# Designing an antibody Fv against a DUF2171 domain-containing protein

Our target was a bacterial DUF2171 domain-containing protein: MIDLSSIKEHMPVVGSDGGHVGTIDHLDGQRIKLTKTDPEAGGHHHFIHVDSIASVEGGQVRLNRTKAEARDEWAMA

We started from this Fv, numbered sequentially along its heavy (H:) and light (L:) chains: VH: EVQLVESGGGLVQPGGSLRLSCAASGYTFTFGNLHWVRQAPGKGLEWVARVLPKYNIISYNQKFKGRFTLSVDNSKNTAYLQMNSLRAEDTAVYYCARALMRWWGQGTLVTVSS VL: DIQMTQSPSSLSASVGDRVTITCRSSQSSLDSDIYTPRHWYQQKPGKAPKLLIYTTTNLQSGVPSRFSGSGSGTDFTLTISSLQPEDFATYFCSQTTSLTSTFGQGTKVEIK

A model of the two together, with the target as the first chain:
């Protein structure tokens, strides 16, 4: 069970493989907005759905999919 | 380990049909897009189609729309490329690839010749 | 649909040379309304392509640091700072939209 209240601005988001995905901007309903200023954001805000979150521990958000999978899905949005 | 294995290639006459398979393992099949990409002998890469299997969202290179159909069976972790009305210019190695096209299969050769 | 023009089509170079390959897209990345990521792939004869650079500038894990990517607007480049024997291959750029992906026609890098 994921405690969404523990997600804070500036927290890193990593894939299941540990690869850096992005940086938390804020919660937006059932989605989490990532900052566009993250070096890997390509100058765009991206969103991840809360269903893709595997854990929130040690000051970071870990996804249930790899970095490559998460980024690949961004192009479809 | 992630594996993609293409099969179903072979020799077919012009006007014929062929169905290719891409069997996937070592990852959650519904995460990320799966692509078909082809390469004619001595030529460059040509993107054919992609699917996001979780939602069955499919996009085609317009060049192949109407002749080629991509489908998935999520229970078998398998994607298919149905190719109809084949022509000599469809002769190529057909690859499947996934997740930013970071992982590729070895390809399966389709030869369209009289 | 996006049109991709890759240049040069081939080049000859020596070990140690700096090599630059350019792609031009019909759709600018500076038009920030739409996310259209651009990637670079390496392919050796008889093998499937290998991802080198994703989203213009990001080095894929396990790829040597002599590879780098850059670009703005319609043009983006792959640079090999000091060519090594294993770098003789064909290189492809790509751009992805919500509807399609498109490859450049390829650049064959040959030993001089």
């Amino acid at each position: 069970m994921i405690d969404l209240s523990s997600i804070k601005e500036h927290m890193p988001v990593v894939g299941s493989d540990g690869g850096h995905v992005g940086t938390i901007d804020h919660l937006d309903g059932q989605r989490i907005k990532l900052t566009k200023t993250d070096p890997e954001a390509g100058g765009h805000h991206h969103f991840i759905h809360v269903d893709s979150i595997a854990s929130v521990e040690g000051g970071q958000v870990r996804l249930n999919r790899t970095k490559a999978e998460a980024r690949d899905e961004w192009a479809m949005a | 380990e992630v594996q993609l294995v293409e099969s179903g290639g072979g020799l077919v006459q012009p006007g014929g049909s062929l169905r290719l398979s891409c069997a996937a393992s070592g990852y959650t099949f519904t995460f990320g897009n799966l692509h078909w990409v082809r390469q004619a002998p001595g030529k460059g890469l040509e993107w054919v189609a992609r699917v996001l299997p979780k939602y069955n969202i499919i996009s085609y290179n317009q060049k192949f729309k109407g002749r080629f159909t991509l489908s998935v069976d999520n229970s078998k972790n398998t994607a298919y490329l149905q190719m109809n009305s084949l022509r000599a210019e469809d002769t190529a190695v057909y690859y499947c690839a996934r997740a930013l096209m970071r992982w590729w299969g070895q390809g399966t050769l389709v030869t369209v010749s009289s | 649909d996006i049109q991709m023009t890759q240049s040069p089509s081939s080049l000859s170079a020596s070990v140690g040379d700096r090599v630059t390959i350019t792609c031009r897209s019909s759709q600018s990345s500076l038009d920030s309304d739409i996310y259209t990521p651009r990637h670079w792939y390496q392919q050796k004869p008889g093998k499937a392509p290998k991802l080198l650079i994703y989203t213009t500038t990001n080095l894929q894990s396990g790829v040597p640091s002599r590879f780098s990517g850059s670009g703005s607007g319609t043009d983006f480049t792959l640079t090999i700072s000091s060519l090594q024997p294993e770098d003789f291959a064909t290189y492809f750029c790509s751009q992805t939209t919500s509807l399609t992906s498109t490859f450049g026609q390829g650049t064959k890098v040959e030993i001089k």

Every structure and outcome here was predicted by computer, and none was tested experimentally.

## Step 1: H:N33W + L:S98Y

Predicted binding under H:N33W + L:S98Y was severely impaired. H:N33, in CDR-H1, had hydrogen-bonded to target D72 and rested against M76, while L:S98, in CDR-L3, only grazed target A75 and M76. The variant could not be placed reliably. Trading a small polar partner of D72 for a bulky ring was a plausible cause, though either change could have contributed.

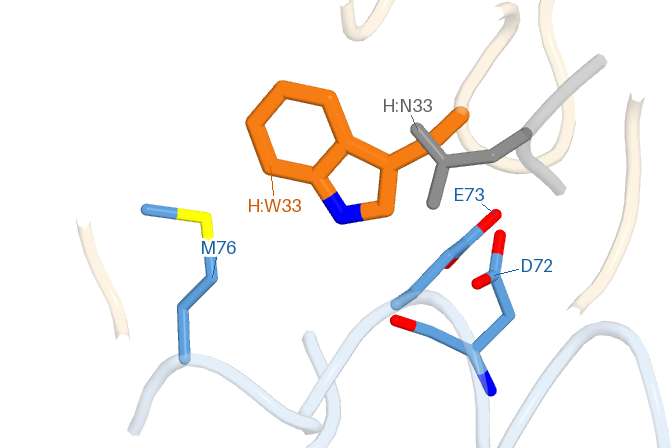
H:N33W beside target D72, E73 and M76, with the old side chain gray, the new one orange and target residues blue. Throughout, dashed lines are the polar contacts of just the one model drawn; the text follows the consensus of the predictions, so the two can differ.

## Step 2: L:I34A + L:T96I

Basically, L:I34A + L:T96I pushed predicted binding sharply downward. L:I34 in CDR-L1 had merely brushed target H44, as L:T96 in CDR-L3 had brushed target A75. Yet no dependable binding arrangement emerged, which such faint contacts did not explain.

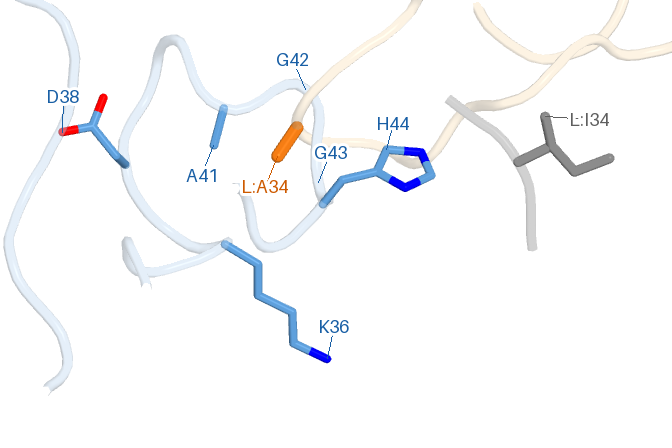
L:I34A near target G42, G43 and H44, with the variant laid onto the earlier pose.

## Step 3: H:F31W + L:I34W

With H:F31W + L:I34W applied, modelled binding was reduced. H:F31, in CDR-H1, had lain across target N64, R65 and E69. Its replacement met target D51 and R65, while L:W34 reached target E40 and A41. The binder shifted, perhaps to accommodate the larger rings. Although H:R102 gained a salt bridge to target E69, the backbone hydrogen bonds from H:G32 and H:N33 to target E73 and D72 disappeared.

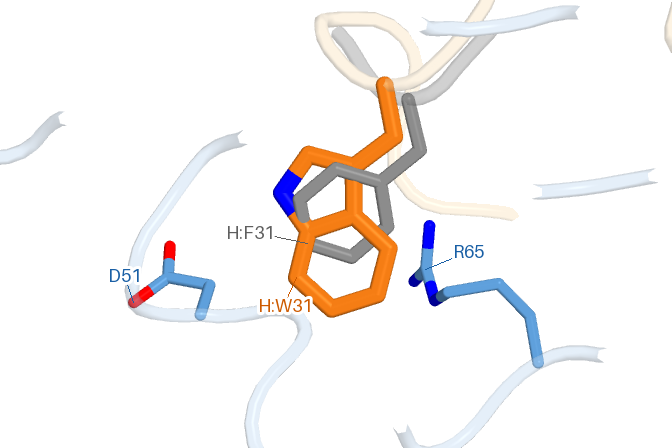
H:F31W with target D51 and R65, the old binder laid onto the new pose.

## Step 4: L:Y54D + L:T96W

In this binder, L:Y54D + L:T96W boosted predicted binding. Framework residue L:Y54 had hydrogen-bonded to target K67 and leaned on K67 and R71. Aspartate offered that positive patch a complementary charge, forming a salt bridge with R71. Meanwhile L:W96 reached far enough to press against target D72, and H:L52 picked up target E73. Either change might have driven the gain, and both entered the working design.

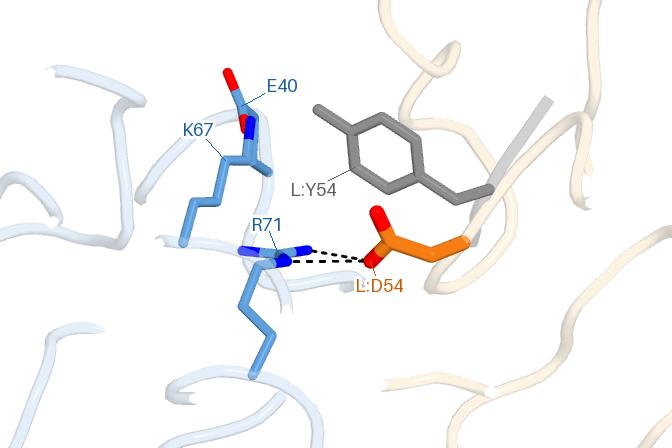
L:Y54D with target E40, K67 and R71.

## Step 5: H:Y27F + H:A99P

For H:Y27F + H:A99P, computed binding was lower. Either ring at H:27, in CDR-H1, only skimmed target E69. In CDR-H3, H:P99 kept alanine's contacts with target A68 and E69 and added D72. But H:R98 lost its packing and salt bridge with E69, and H:W103 left A68, suggesting that rigid proline had disturbed the loop.

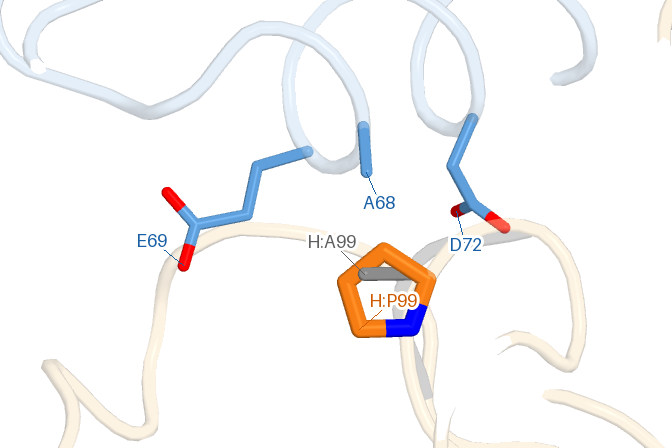
H:A99P with target A68, E69 and D72.

## Step 6: L:S98P

The predicted affinity of the L:S98P variant, set against the working design, came out ahead. Like serine, proline hardly touched target A75 and M76, although H:N33 gained a hydrogen bond to the backbone of target D72. Proline restricts backbone motion, so it may have steadied CDR-L3. This change was kept.

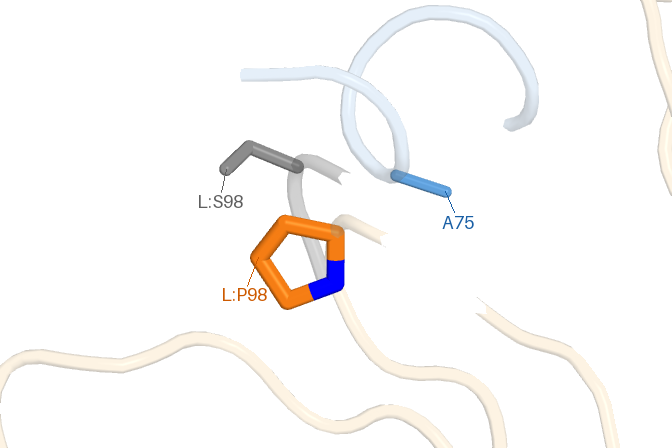
L:S98P beside target A75.

## Step 7: L:N58S

Modelled binding under L:N58S was essentially preserved. This CDR-L2 position exchanged packing against target E40 for a hydrogen bond to it, while H:N33 lost its newly gained bond. The effects may have cancelled, and the working design retained asparagine.

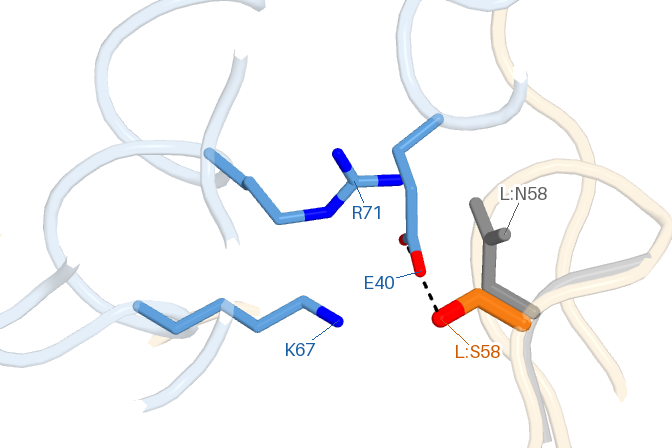
L:N58S with target E40, K67 and R71.

## Step 8: L:I34V

Basically, L:I34V left predicted binding about where it was. Both side chains made only glancing contact with target H44, so trimming a carbon apparently mattered little. Isoleucine stayed.

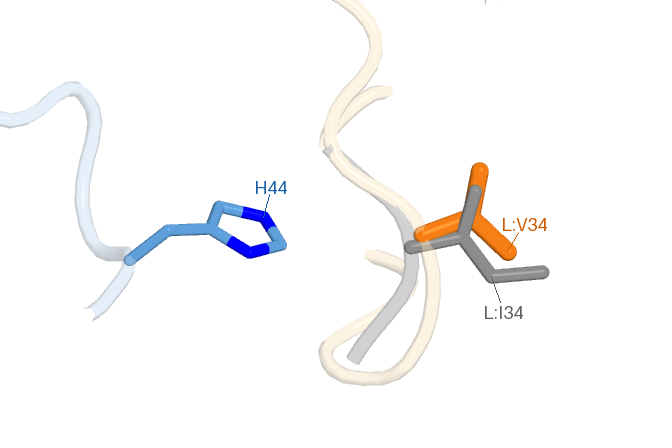
L:I34V beside target H44.

## Step 9: H:F31N + H:A99H

With H:F31N + H:A99H applied, expected binding was greatly reduced. H:N31 hydrogen-bonded to target R65 and E69 but gave up N64, while H:H99 still met target A68 and E69. Around them, H:R98, H:L100 and L:N58 lost their packing against target E69, A68 and E40, respectively. The new hydrogen bonds seemingly could not make up for a missing aromatic ring, a crowded CDR-H3, or both.

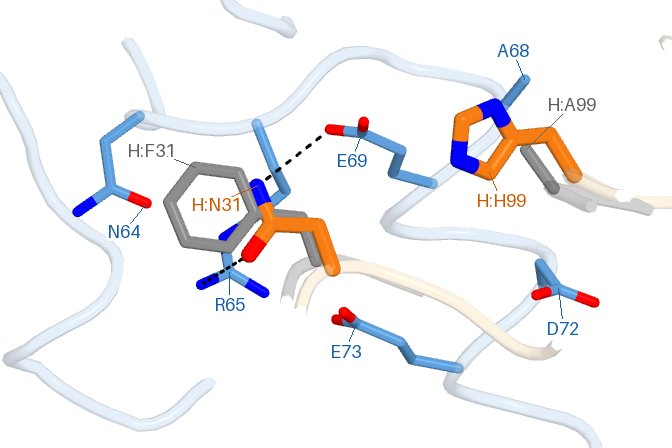
H:F31N + H:A99H with target N64, R65, A68 and E69.

## Step 10: L:Y35R

In this binder, L:Y35R boosted computed binding. The CDR-L1 tyrosine had nestled against target H44, H46 and W74, whereas arginine only brushed H44, H45 and F47. Elsewhere, H:L52 gained target M76, L:P37 gained target A75, and H:Y55 hydrogen-bonded to target D51. Hydrogen bonds from L:T55 to target R71 and from H:N33 to the backbone of target D72 were lost. The benefit probably came from this wider resettling, and arginine joined the working design.

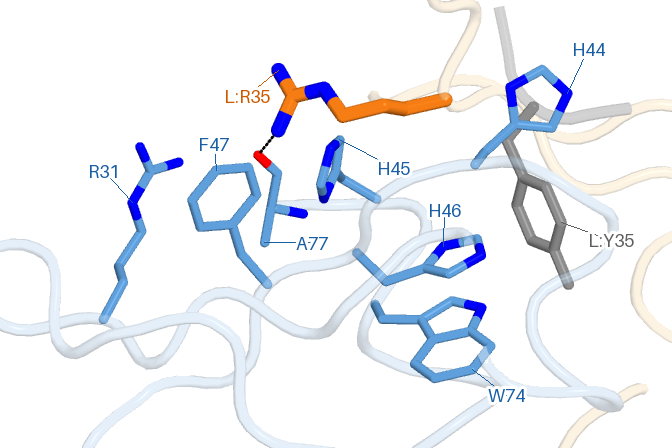
L:Y35R with target H44, H45, H46, F47 and W74.

## Step 11: L:T55S + L:T57P

For L:T55S + L:T57P, predicted binding was far lower. In CDR-L2, L:S55 traded threonine's packing against target W74 for a hydrogen bond to R71, and L:P57 lost a faint touch on target P39 and G42. L:P37 and L:W96 also let go of target A75 and D72, while H:N33 and H:R50 replaced H:L52 at target M76. The missing methyl group or a proline-distorted loop could have been responsible.

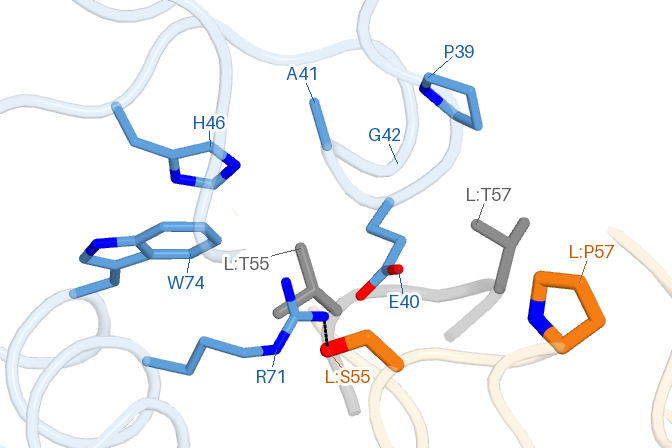
L:T55S + L:T57P with target P39, G42, R71 and W74.

## Step 12: H:F31Q

The modelled affinity of the H:F31Q variant came out far behind the working design. Phenylalanine had covered target N64, R65 and E69, and with glutamine no trustworthy complex was found. Because this change came alone, it suggested that the flat ring supplied packing that a flexible amide could not.

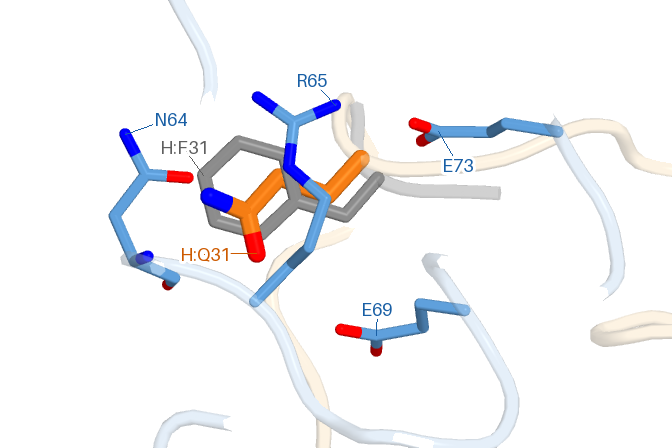
H:F31Q with target N64, R65, E69 and E73, the variant laid onto the earlier pose.

## Step 13: H:Y55S + H:R98Y

Computed binding under H:Y55S + H:R98Y was heavily impaired. Shortening H:Y55, in CDR-H2, removed its hydrogen bond to target D51. In CDR-H3, H:Y98 still lay against target E69, but a hydrogen bond replaced the salt bridge. H:G32 and H:L52 also lost their holds on target E73, and H:L52 left M76. Weaker pairing with either D51 or E69 might have started that loosening.

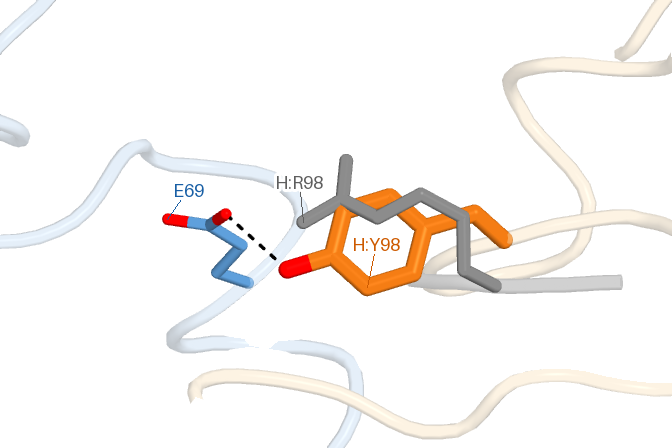
H:R98Y beside target E69.

## Step 14: L:D33N + L:W96G

Basically, L:D33N + L:W96G drove expected binding steeply downward. L:D33, in CDR-L1, had scarcely reached target H44, whereas L:W96 had covered target D72 and A75. Neither replacement held a lasting contact, and L:T55 left target W74. Despite hydrogen bonds regained by H:N33 and L:T55, the gap left by tryptophan probably hurt, though its effect was not isolated.

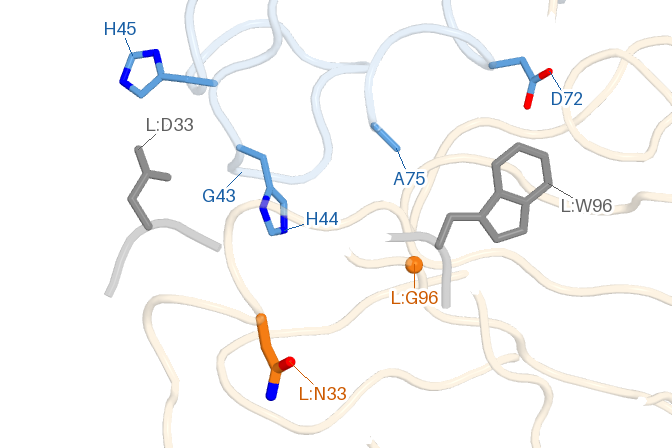
L:D33N + L:W96G with target H44, D72 and A75.

## Step 15: H:A99Y

With H:A99Y applied, predicted binding was much reduced. Tyrosine kept alanine's contact with target E69 but lost A68. H:R98 again stopped packing against E69, and H:L52 and H:I57 came off target M76. There seemed to be too little room for a ring.

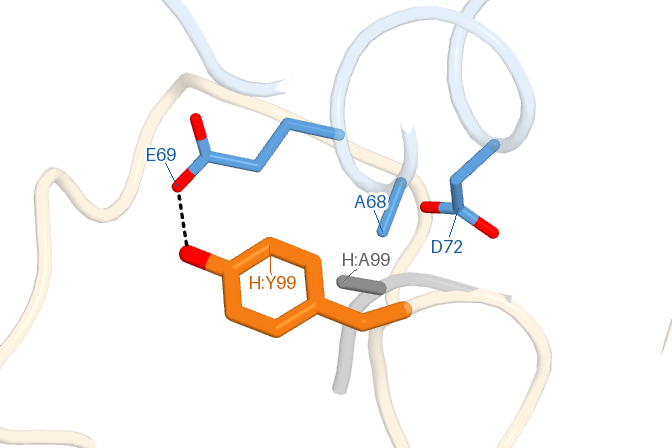
H:A99Y with target A68, E69 and D72.

## The final design: L:Y35R + L:Y54D + L:T96W + L:S98P

The best design carried the changes from steps 4, 6 and 10: VH: EVQLVESGGGLVQPGGSLRLSCAASGYTFTFGNLHWVRQAPGKGLEWVARVLPKYNIISYNQKFKGRFTLSVDNSKNTAYLQMNSLRAEDTAVYYCARALMRWWGQGTLVTVSS VL: DIQMTQSPSSLSASVGDRVTITCRSSQSSLDSDIRTPRHWYQQKPGKAPKLLIDTTTNLQSGVPSRFSGSGSGTDFTLTISSLQPEDFATYFCSQWTPLTSTFGQGTKVEIK

It was predicted to bind far better than the starting Fv, and its interface was modelled with confidence.

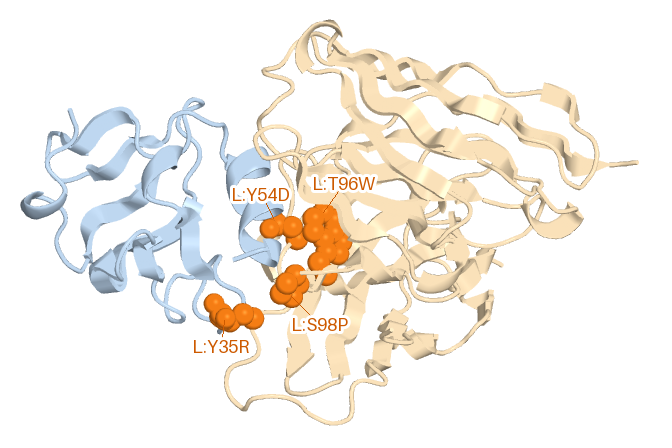
The whole final complex, with the target pale blue, the binder pale orange and the changed side chains as orange spheres.

## What this target wanted from a binder

The predictions favored a binder that gripped the target's helical stretch from K67 to M76, with complementary charges from H:R98 at target E69 and L:D54 at target R71. Target D72 took hydrogen bonds from H:N33, H:H35 and the backbone of H:L100, while target E73 took one from the backbone of H:G32.

For packing, they favored phenylalanine at H:31, small alanine at H:99 and large tryptophan at L:96, with hydrophobic H:L52 and H:I57 over target M76. L:D54 and L:W96 arrived together, so they shared the credit. L:P98 and L:R35 each helped while hardly touching the target, probably by influencing how other residues sat.

The predictions argued against replacing H:F31 or enlarging H:A99, since every variant that did so fell behind, and every replacement of H:A99 cost H:R98 its packing. Paired changes also cautioned, less conclusively, against bulk at H:33, proline at L:57, and removing the charge at H:98 or the ring at L:96. A new hydrogen bond was no assurance of better predicted binding when established packing was lost.